# Recognition of a HEAT Repeat Protein by a Helical Minibinder

The surface covered by this binder is a broad, mostly helical face of a HEAT repeat protein from Megasphaera sp. UPII 135-E. Proteins of this family are built from stacked pairs of helices. The covered face mixes three characters: greasy patches of aliphatic and aromatic side chains, a scattering of lysines, and several serines and threonines that can form hydrogen bonds. The binder, an 83-residue minibinder, lays helices across it. All structures and outcomes described here were computed, and no experiment has yet tested any of them.

Target sequence: MLQLCFNKYNFSDVLSKMAIFSQKSETEIIKSFETLKSFLYNVDFDKLEDSVLSTIIQYSIGLSSHNEKDIRVQATRTIILLCKSKYKELALNQLSKMMDNEIYQIKIEIIYGVYELDFKDNTKKNYIIKKGLVDNHYLIRKAANETKEKININNDTI

Starting binder sequence: HSSSDDDDDEEFYATLFVMFLIFEGFMREVLKNGGSPEEAFEAFLKQVKEVDYEKFEEVLAKFSEEELYELLLELYEEVKAAQ

The predicted pose of the binder on its target:
């Protein structure tokens, strides 16, 4: 009976494939981030223990400097989600640094990802928007202007 | 038909990796405080059940608790040895 339950998922095969997911392939790292983001969308962050959130954010920040653009995009999107957690200031600090040296696609993701969020100190959020307003890239300036206008409208309405 | 099974396998292993990150978080915290791997696994199970995430339940259905513990612990040791 138990052997039939394990024919597809024998221990040696699972362990080998998990080592792959933890260490090596761009495709597998991207799939892991997709699943991680799905989990984070579906969980109440107040139910997650600090050590779990700490592990997740350190994993994401570590991969936000990966050589492969597509991995950095997935890491960036995960860090943006974590701006809703108790580690939001650490997350925002990393995103602020990335405005200095990332590709335009990632900078646009950051601008759209943080403008609606409230932080204890909005200095780094304001830096992100202001840096976008003066960026050499037209699409970054467009994103920054759109989000600046939405912030001003919401503040005016209460 | 094999590609449908491949998609389920990829999601299964990606889900197991997310569960491993949760377990790794508890291992680091519990062992730092003088606890045992068994205590870290009990904390892991409590966390997984509390968050009530459907994809975790699919993984839990494939393993006994002892099998899942042995798997996560072995993976933790492999990752630690690679560092």
């Amino acid at each position: 009976m138990l052997q039939l339950c394990f024919n597809k998922y024998n221990f040696s095969d699972v362990l080998s494939k998990m080592a792959i997911f933890s260490q090596k392939s761009e495709t597998e790292i991207i799939k892991s981030f997709e699943t991680l983001k799905s989990f984070l969308y579906n969980v109440d962050f107040d139910k997650l223990e600090d050590s779990v959130l700490s592990t997740i954010i350190q994993y994401s920040i570590g991969l936000s400097s990966h050589n492969e653009k597509d991995i950095r995009v997935q890491a960036t999107r995960t860090i943006i989600l974590l701006c809703k957690s108790k580690y939001k200031e650490l997350a925002l600090n990393q995103l602020s640094k990335m405005m200095d040296n990332e590709i335009y696609q990632i900078k646009i993701e950051i601008i759209y990802g943080v403008y609606e969020l409230d932080f204890k100190d909005n200095t780094k959020k304001n830096y992100i928007i202001k840096k976008g307003l003066v960026d050499n890239h037209y699409l970054i300036r467009k994103a920054a202007n759109e989000t600046k206008e939405k912030i001003n409208i919401n503040n005016d309405t209460i | 038909h094999s590609s449908s099974d491949d998609d389920d396998d990829e999601e299964f292993y990606a889900t197991l990796f997310v569960m491993f990150l949760i377990f790794e978080g508890f291992m680091r915290e519990v062992l730092k405080n003088g606890g045992s791997p068994e205590e870290a696994f009990e904390a892991f199970l409590k966390q997984v059940k509390e968050v009530d995430y459907e994809k975790f339940e699919e993984v839990l259905a494939k393993f006994s608790e002892e099998e899942l513990y042995e798997l996560l612990l072995e993976l933790y040791e492999e990752v630690k040895a690679a560092q």

In the starting model, the binder's first helix supplied most of the contacts. Its Phe12 and Tyr13 met the target's Tyr9, Val14, Lys17 and Phe21, while Phe17, Val18, Leu21 and Ile22 continued along Met18, Leu36, Phe39, Val52 and Tyr59. The second helix placed Gln47 and Val51 near the target's Lys47, Leu48, Glu49, Phe39 and Val43. Tyr53, in a loop, and Phe56, in the third helix, met the target around Phe39, and the fourth helix rested Leu71 and Leu75 near Phe11, Leu15 and Met18. Each mutant below was compared with the best design so far.

## 1. Leu71Val

Introduced into the binder, Leu71Val gave a predicted affinity that was conserved, and the starting design was kept. Residue 71 lies in the fourth helix, where leucine touched the target's Phe11, Val14 and Leu15. Valine held on to Phe11 and Val14 but no longer reached Leu15. Both side chains are aliphatic, so the shorter one probably preserved enough of the greasy contact.

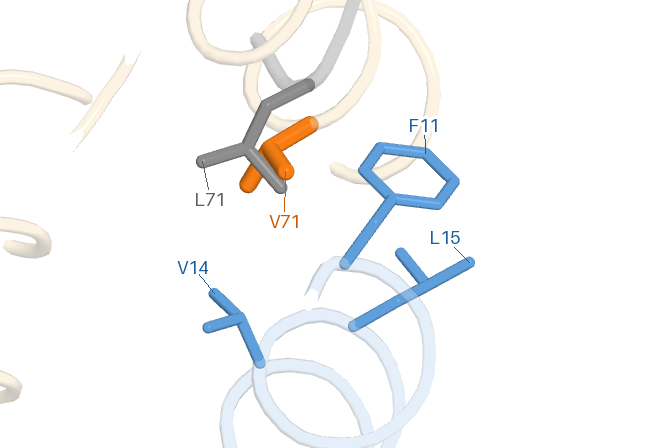
Close-up of Leu71Val with the target's Phe11, Val14 and Leu15; the old side chain is gray, the new one orange and the target's residues blue. Throughout, dashed lines are the polar contacts of just the one model drawn; the text counts only contacts that most of the models share.

## 2. Phe17Tyr

With Phe17Tyr present, the binder's hold on the target was predicted to loosen, so the mutation was not carried forward. Residue 17 sits in the first helix, where phenylalanine lay against the target's Met18, Ser22, Ser32 and Tyr59. Tyrosine kept the last three and exchanged Met18 for Phe21. The added hydroxyl gained no hydrogen bond in the model, which may have left its polarity uncompensated. Elsewhere, the salt bridge between the binder's Asp9 and the target's Lys8 also disappeared, so the cause remains uncertain.

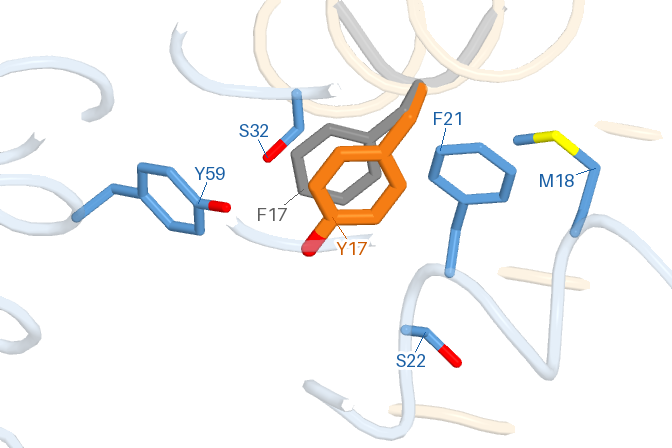
Close-up of Phe17Tyr with the target's Met18, Phe21, Ser22, Ser32 and Tyr59.

## 3. Ala14Leu

The computed verdict on Ala14Leu was detrimental, and alanine was retained. In the first helix, Ala14 touched the target's Lys31 and Thr35. Leucine kept both and added Phe21 and Ser32, while the binder's nearby Glu10 gained a salt bridge with the target's Lys31. The contacts therefore do not explain the loss. One possibility is that the larger side chain was accommodated only at some cost to the fit.

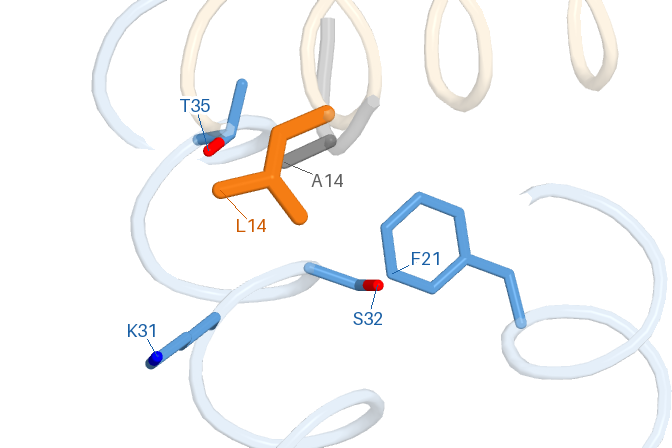
Close-up of Ala14Leu with the target's Phe21, Lys31, Ser32 and Thr35.

## 4. Tyr13Thr

The Tyr13Thr mutant showed poorer predicted binding, and the starting design remained the best so far. Tyr13, in the first helix, spread over the target's Val14, Lys17 and Phe21. Threonine made only marginal contact with Lys17 and Met18. The binder's Asp9 also lost its salt bridge with the target's Lys8 and its hydrogen bond to the target's Tyr9. The much smaller side chain probably left part of this surface uncovered, although the changes at Asp9 may have contributed.

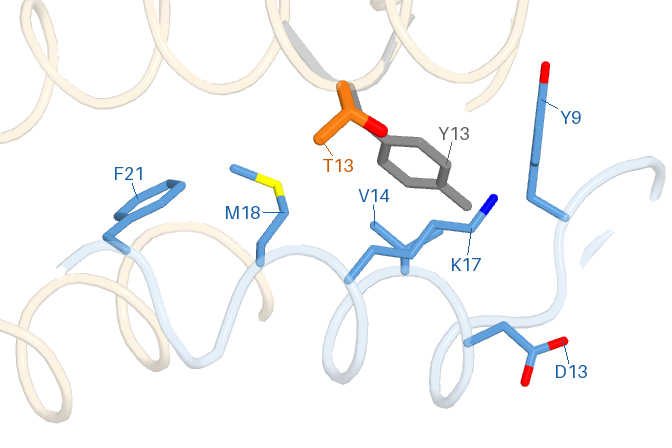
Close-up of Tyr13Thr with the target's Tyr9, Asp13, Val14, Lys17, Met18 and Phe21.

## 5. Phe26Met

Of the best design so far and the Phe26Met mutant, the better predicted binder of the target was the mutant, which became the new best design. Residue 26 lies towards the end of the first helix. Phenylalanine touched the target's Glu49 and Val52, whereas methionine kept only Glu49. In compensation, the binder's Leu21 gained contacts with the target's Leu36 and Ile56. A flexible, non-aromatic side chain may suit this spot better than a rigid ring.

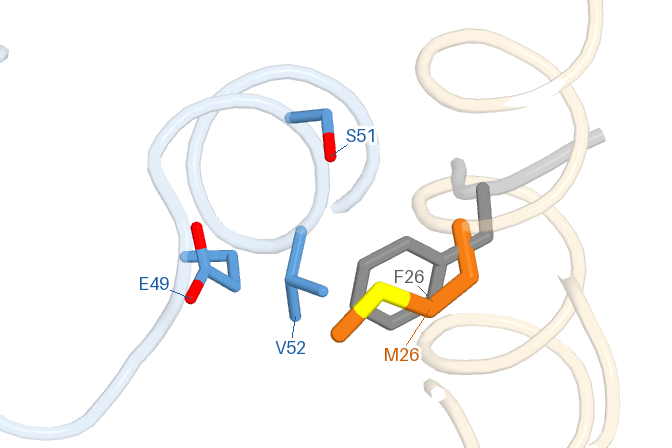
Close-up of Phe26Met with the target's Glu49, Ser51 and Val52.

## 6. Arg28Lys

With Arg28Lys swapped in, the binder was predicted to bind just like the best design so far, which was left unchanged. Arg28, also in the first helix, formed hydrogen bonds to the target's Thr55 and Gln58. Lysine formed neither and had only slight contact with Thr55. The positive charge was preserved, and the model suggests that these two hydrogen bonds contributed little to the overall hold.

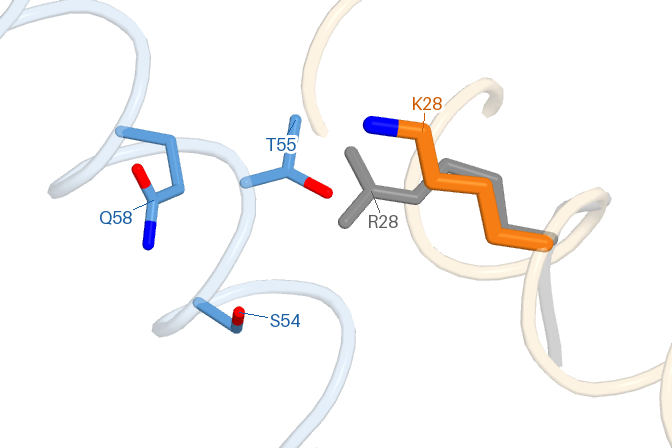
Close-up of Arg28Lys with the target's Ser54, Thr55 and Gln58.

## 7. Asp5Asn

Introduced into the binder, Asp5Asn left the predicted affinity essentially unaltered, and aspartate was retained. Residue 5 lies near the start of the first helix and had no lasting contact with the target in either form. The mutation removed a negative charge while barely changing the side chain's size. Without a partner on the target, that charge probably mattered little.

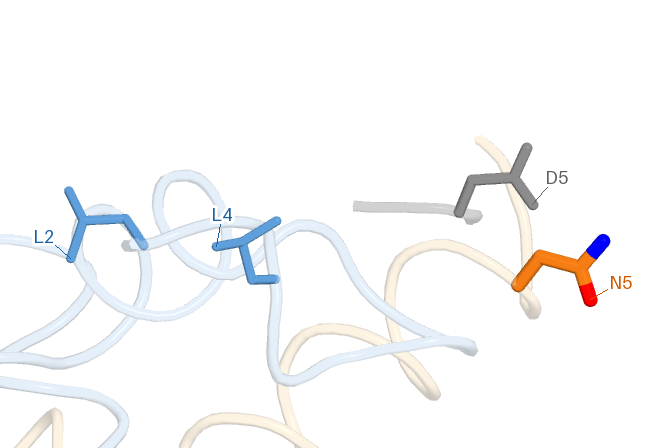
Close-up of Asp5Asn with the target's Leu2 and Leu4.

## 8. Gln47Glu

With Gln47Glu present, the binder's predicted hold on the target loosened severely, and the mutation was rejected. In the second helix, the side chain of Gln47 formed hydrogen bonds to the backbone of the target's Lys47 and Glu49 and lay against Leu48. Glutamate kept Leu48 and the bond to the backbone of Glu49 but lost the one to Lys47. The two side chains are nearly the same size, so the new negative charge, placed near the target's Glu49, is the likely source of the trouble.

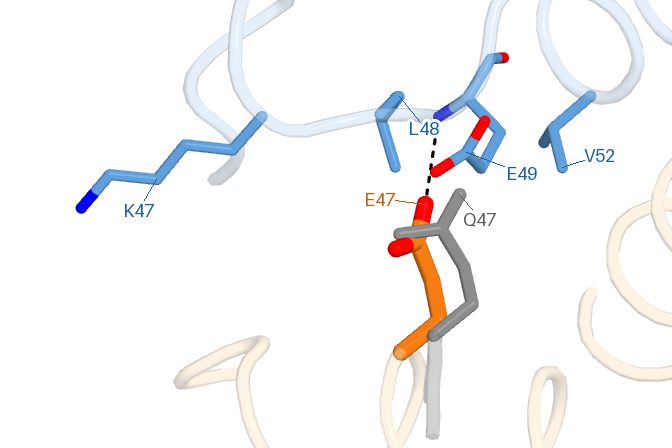
Close-up of Gln47Glu with the target's Lys47, Leu48, Glu49 and Val52.

## 9. Met26Tyr

The verdict on Met26Tyr, again a prediction, was strongly detrimental, and Met26 was kept. Tyrosine stayed against the target's Glu49 and also touched Val52, so local contact did not shrink. Farther away, the binder's Leu21 lost the target's Ile56 and its Glu50 lost the target's Lys47. These shifts hardly account for so large a drop, but the result is consistent with a poor fit for a bulky aromatic ring at this position.

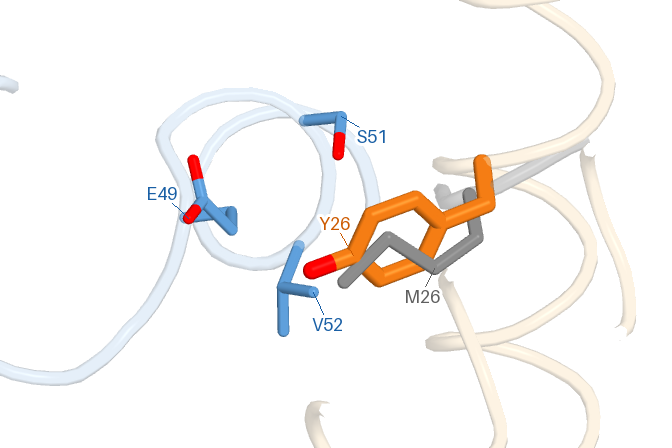
Close-up of Met26Tyr with the target's Glu49, Ser51 and Val52.

## 10. Ile22Phe

The Ile22Phe mutant showed poorer predicted binding, and isoleucine was retained. Ile22, in the middle of the first helix, touched the target's Phe39 and Val52. Phenylalanine kept both and added Leu48. Meanwhile, the binder's Ala14 lost Thr35, Val18 lost Phe39 and Leu21 lost Leu36. The larger ring may have disturbed its neighbors' fit, offsetting the contact it gained.

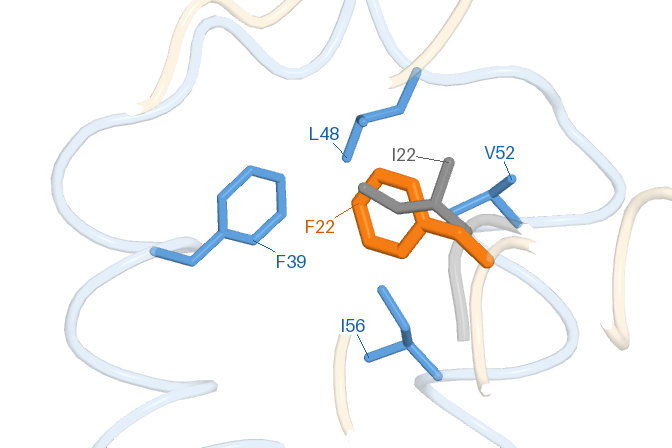
Close-up of Ile22Phe with the target's Phe39, Leu48, Val52 and Ile56.

## 11. Tyr13Gln

Of the best design so far and the Tyr13Gln mutant, neither was predicted to be the better binder, so tyrosine stayed. In this design Tyr13 touched the target's Val14, Lys17 and Met18, and glutamine kept only Lys17. Glutamine is longer than the threonine tried earlier, which may be why it could still rest against that lysine. The ring itself appears less essential than adequate reach.

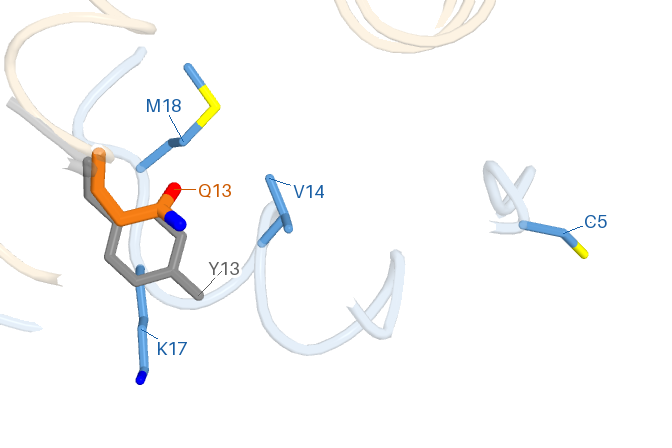
Close-up of Tyr13Gln with the target's Cys5, Val14, Lys17 and Met18.

## 12. Phe56Asp

With Phe56Asp swapped in, the binder was predicted to be far weaker, and the mutation was not carried forward. Phe56, in the third helix, lay against the target's Phe39. Aspartate made no lasting contact with the target, and new contacts from the binder's Gln47 and Val51 did not make up the difference. Replacing a large aromatic side chain with a small charged one probably sacrificed a valuable greasy contact.

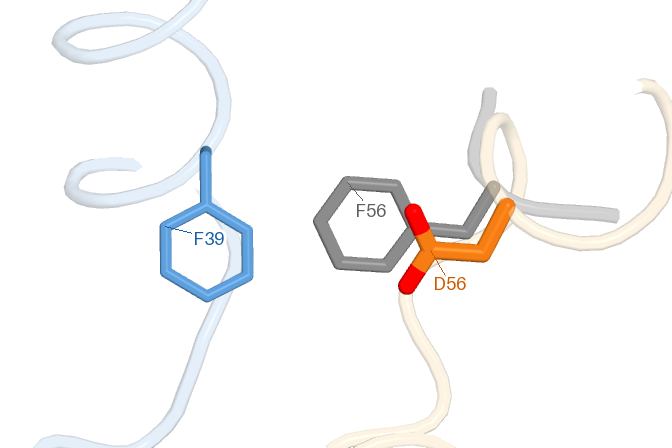
Close-up of Phe56Asp with the target's Phe39.

## 13. Phe17Asp

Introduced into the binder, Phe17Asp gave a predicted affinity that was improved, and the mutant became the new best design. Phenylalanine had been touching the target's Met18, Ser32 and Tyr59. Aspartate gave up Met18 and Tyr59 but kept Ser32, adding a hydrogen bond to it, a salt bridge with Lys24 and contact with Phe21. The likely gain lies in pairing a negative charge with the target's lysine, something neither phenylalanine nor tyrosine could offer.

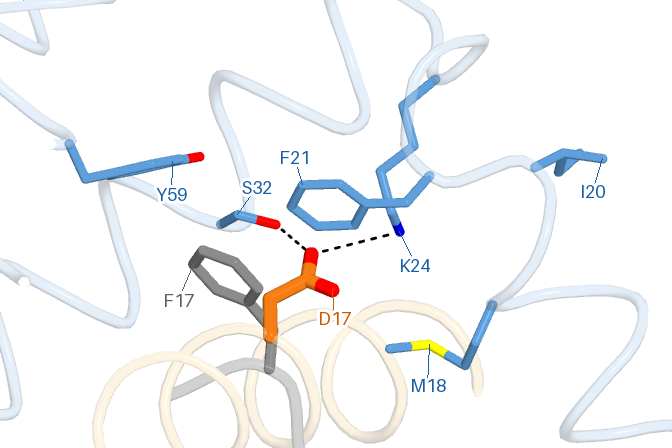
Close-up of Phe17Asp with the target's Met18, Ile20, Phe21, Lys24, Ser32 and Tyr59.

## 14. Asp52Ala

With Asp52Ala present, the binder's predicted hold on the target stayed level, and aspartate was kept. Residue 52 lies in a loop after the second helix and had no lasting contact with the target before or after the mutation. The hydrogen bond between the binder's Arg28 and the target's Thr55 was lost, without visible consequence. A side chain so detached from the interface would be expected to matter little.

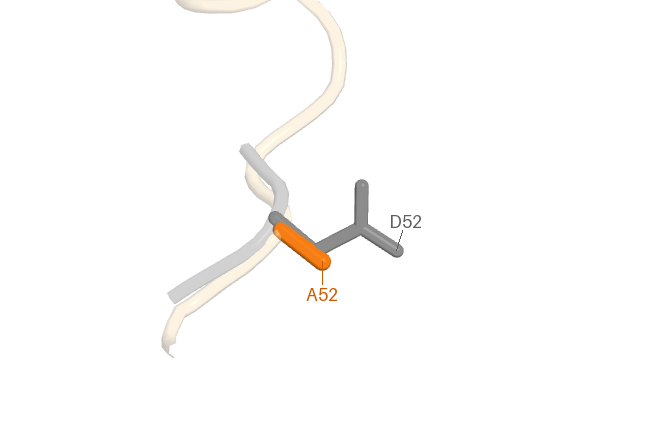
Close-up of Asp52Ala, with no target residue close enough to be drawn.

## 15. Leu75Ala

The verdict on Leu75Ala was inconsequential by prediction, and leucine was retained. Residue 75, in the fourth helix, touched the target's Met18 as leucine and still did so as alanine. The binder's Phe20 also gained contact with Met18, while its Tyr13 lost it. The smaller aliphatic side chain apparently sufficed here.

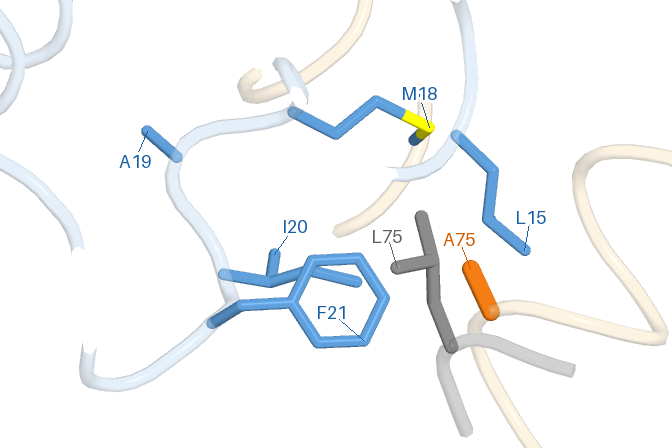
Close-up of Leu75Ala with the target's Leu15, Met18, Ala19, Ile20 and Phe21.

## 16. Lys55Leu

The Lys55Leu mutant showed poorer predicted binding, and lysine was kept. Lys55, at the third helix, had only marginal contact with the target's Ser38. Leucine gained Thr35 and Phe39, yet the binder's Glu10 lost the target's Lys31, its Tyr13 lost Met18, and its Glu29 exchanged Ser51 for an unfavorable closeness to the like-charged Glu49. These distant changes may have outweighed the local gain, but the contacts do not settle the matter.

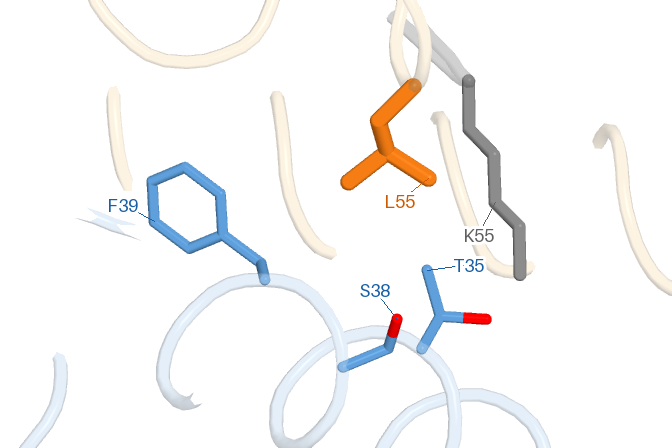
Close-up of Lys55Leu with the target's Thr35, Ser38 and Phe39.

## 17. Glu67Gln

Of the best design so far and the Glu67Gln mutant, neither was predicted to bind the target better, and glutamate stayed. Glu67, in the fourth helix, had only a glancing contact with the target's Phe11, and glutamine had no lasting one. The mutation removed a charge at nearly constant size. With so little contact at stake, a neutral result is unsurprising.

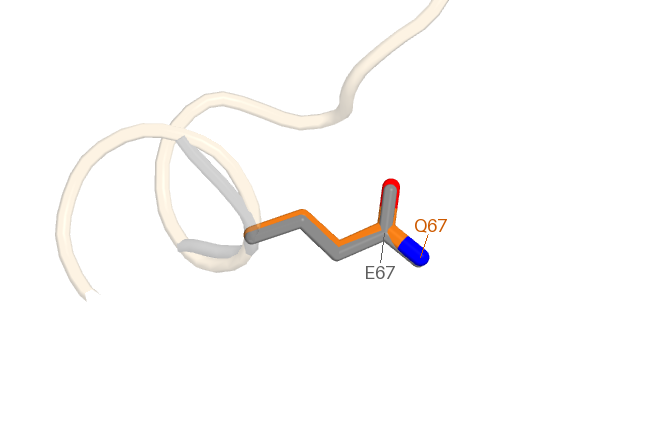
Close-up of Glu67Gln, with the old binder laid onto the new pose and no target residue close enough to be drawn.

## 18. Val51Thr

With Val51Thr swapped in, the binder was predicted to bind just like the best design so far, and valine was retained. Residue 51, in the second helix, touched the target's Phe39 and Val43 in both forms. The binder's Glu50 lost contact with the target's Lys47, with no clear effect. Threonine is close to valine in size, which probably explains why the contact survived the added polarity.

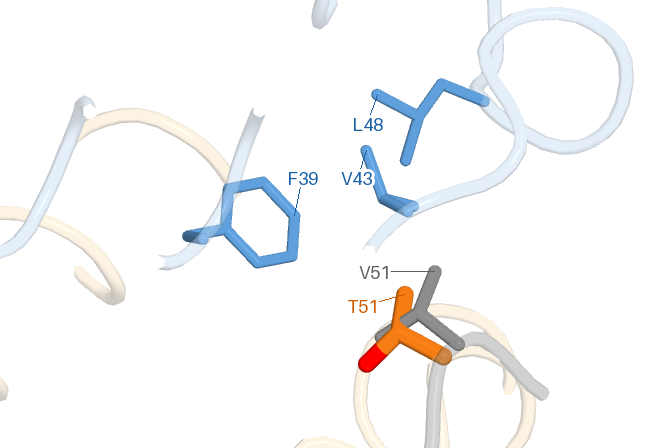
Close-up of Val51Thr with the target's Phe39, Val43 and Leu48.

## The resulting complex

The best design overall was the starting binder carrying Phe17Asp + Phe26Met. It was predicted to bind far better than the starting design, and its modelled interface was confident.

Final binder sequence: HSSSDDDDDEEFYATLDVMFLIFEGMMREVLKNGGSPEEAFEAFLKQVKEVDYEKFEEVLAKFSEEELYELLLELYEEVKAAQ

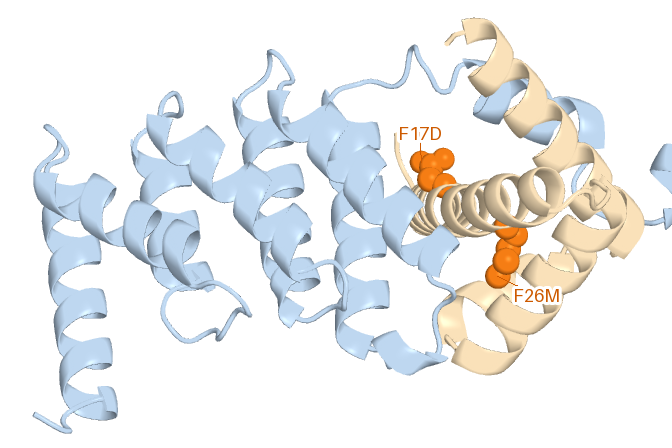
The whole final complex, with the target in pale blue, the binder in pale orange, and the side chains that differ from the start, at positions 17 and 26, as orange spheres.

## What this surface asks of a binder

The predictions favor a first helix that matches its chemistry to each part of the target. At position 17, a negative charge facing the target's Lys24 and Ser32 was preferred to an aromatic ring, though aspartate was tried only after Met26 was in place. At position 26, methionine was favored over phenylalanine, and tyrosine was strongly disfavored. Position 22 favored isoleucine over phenylalanine, and position 14 favored alanine over leucine, so added bulk is best avoided at both. Position 13 accepted tyrosine or glutamine but not threonine, which suggests a need for reach, although the two replacements were tried in different backgrounds.

Around the target's Phe39 and the stretch from Lys47 to Glu49, the predictions favor a large aromatic side chain at position 56 and a neutral glutamine at position 47. A negative charge was costly at either place. Lysine was preferred to leucine at position 55, for reasons that remain unclear.

Other positions were more forgiving. Modest aliphatic side chains sufficed at 71 and 75, valine and threonine were equivalent at 51, and the changes tried at 5, 28, 52 and 67 made little difference. Tyr53 and Gly25 also formed hydrogen bonds with the target in the model, but neither was varied, so their importance remains open. The broader lesson is that more contacts did not reliably mean better predicted binding. Suitable size and well-placed charge were the better guides.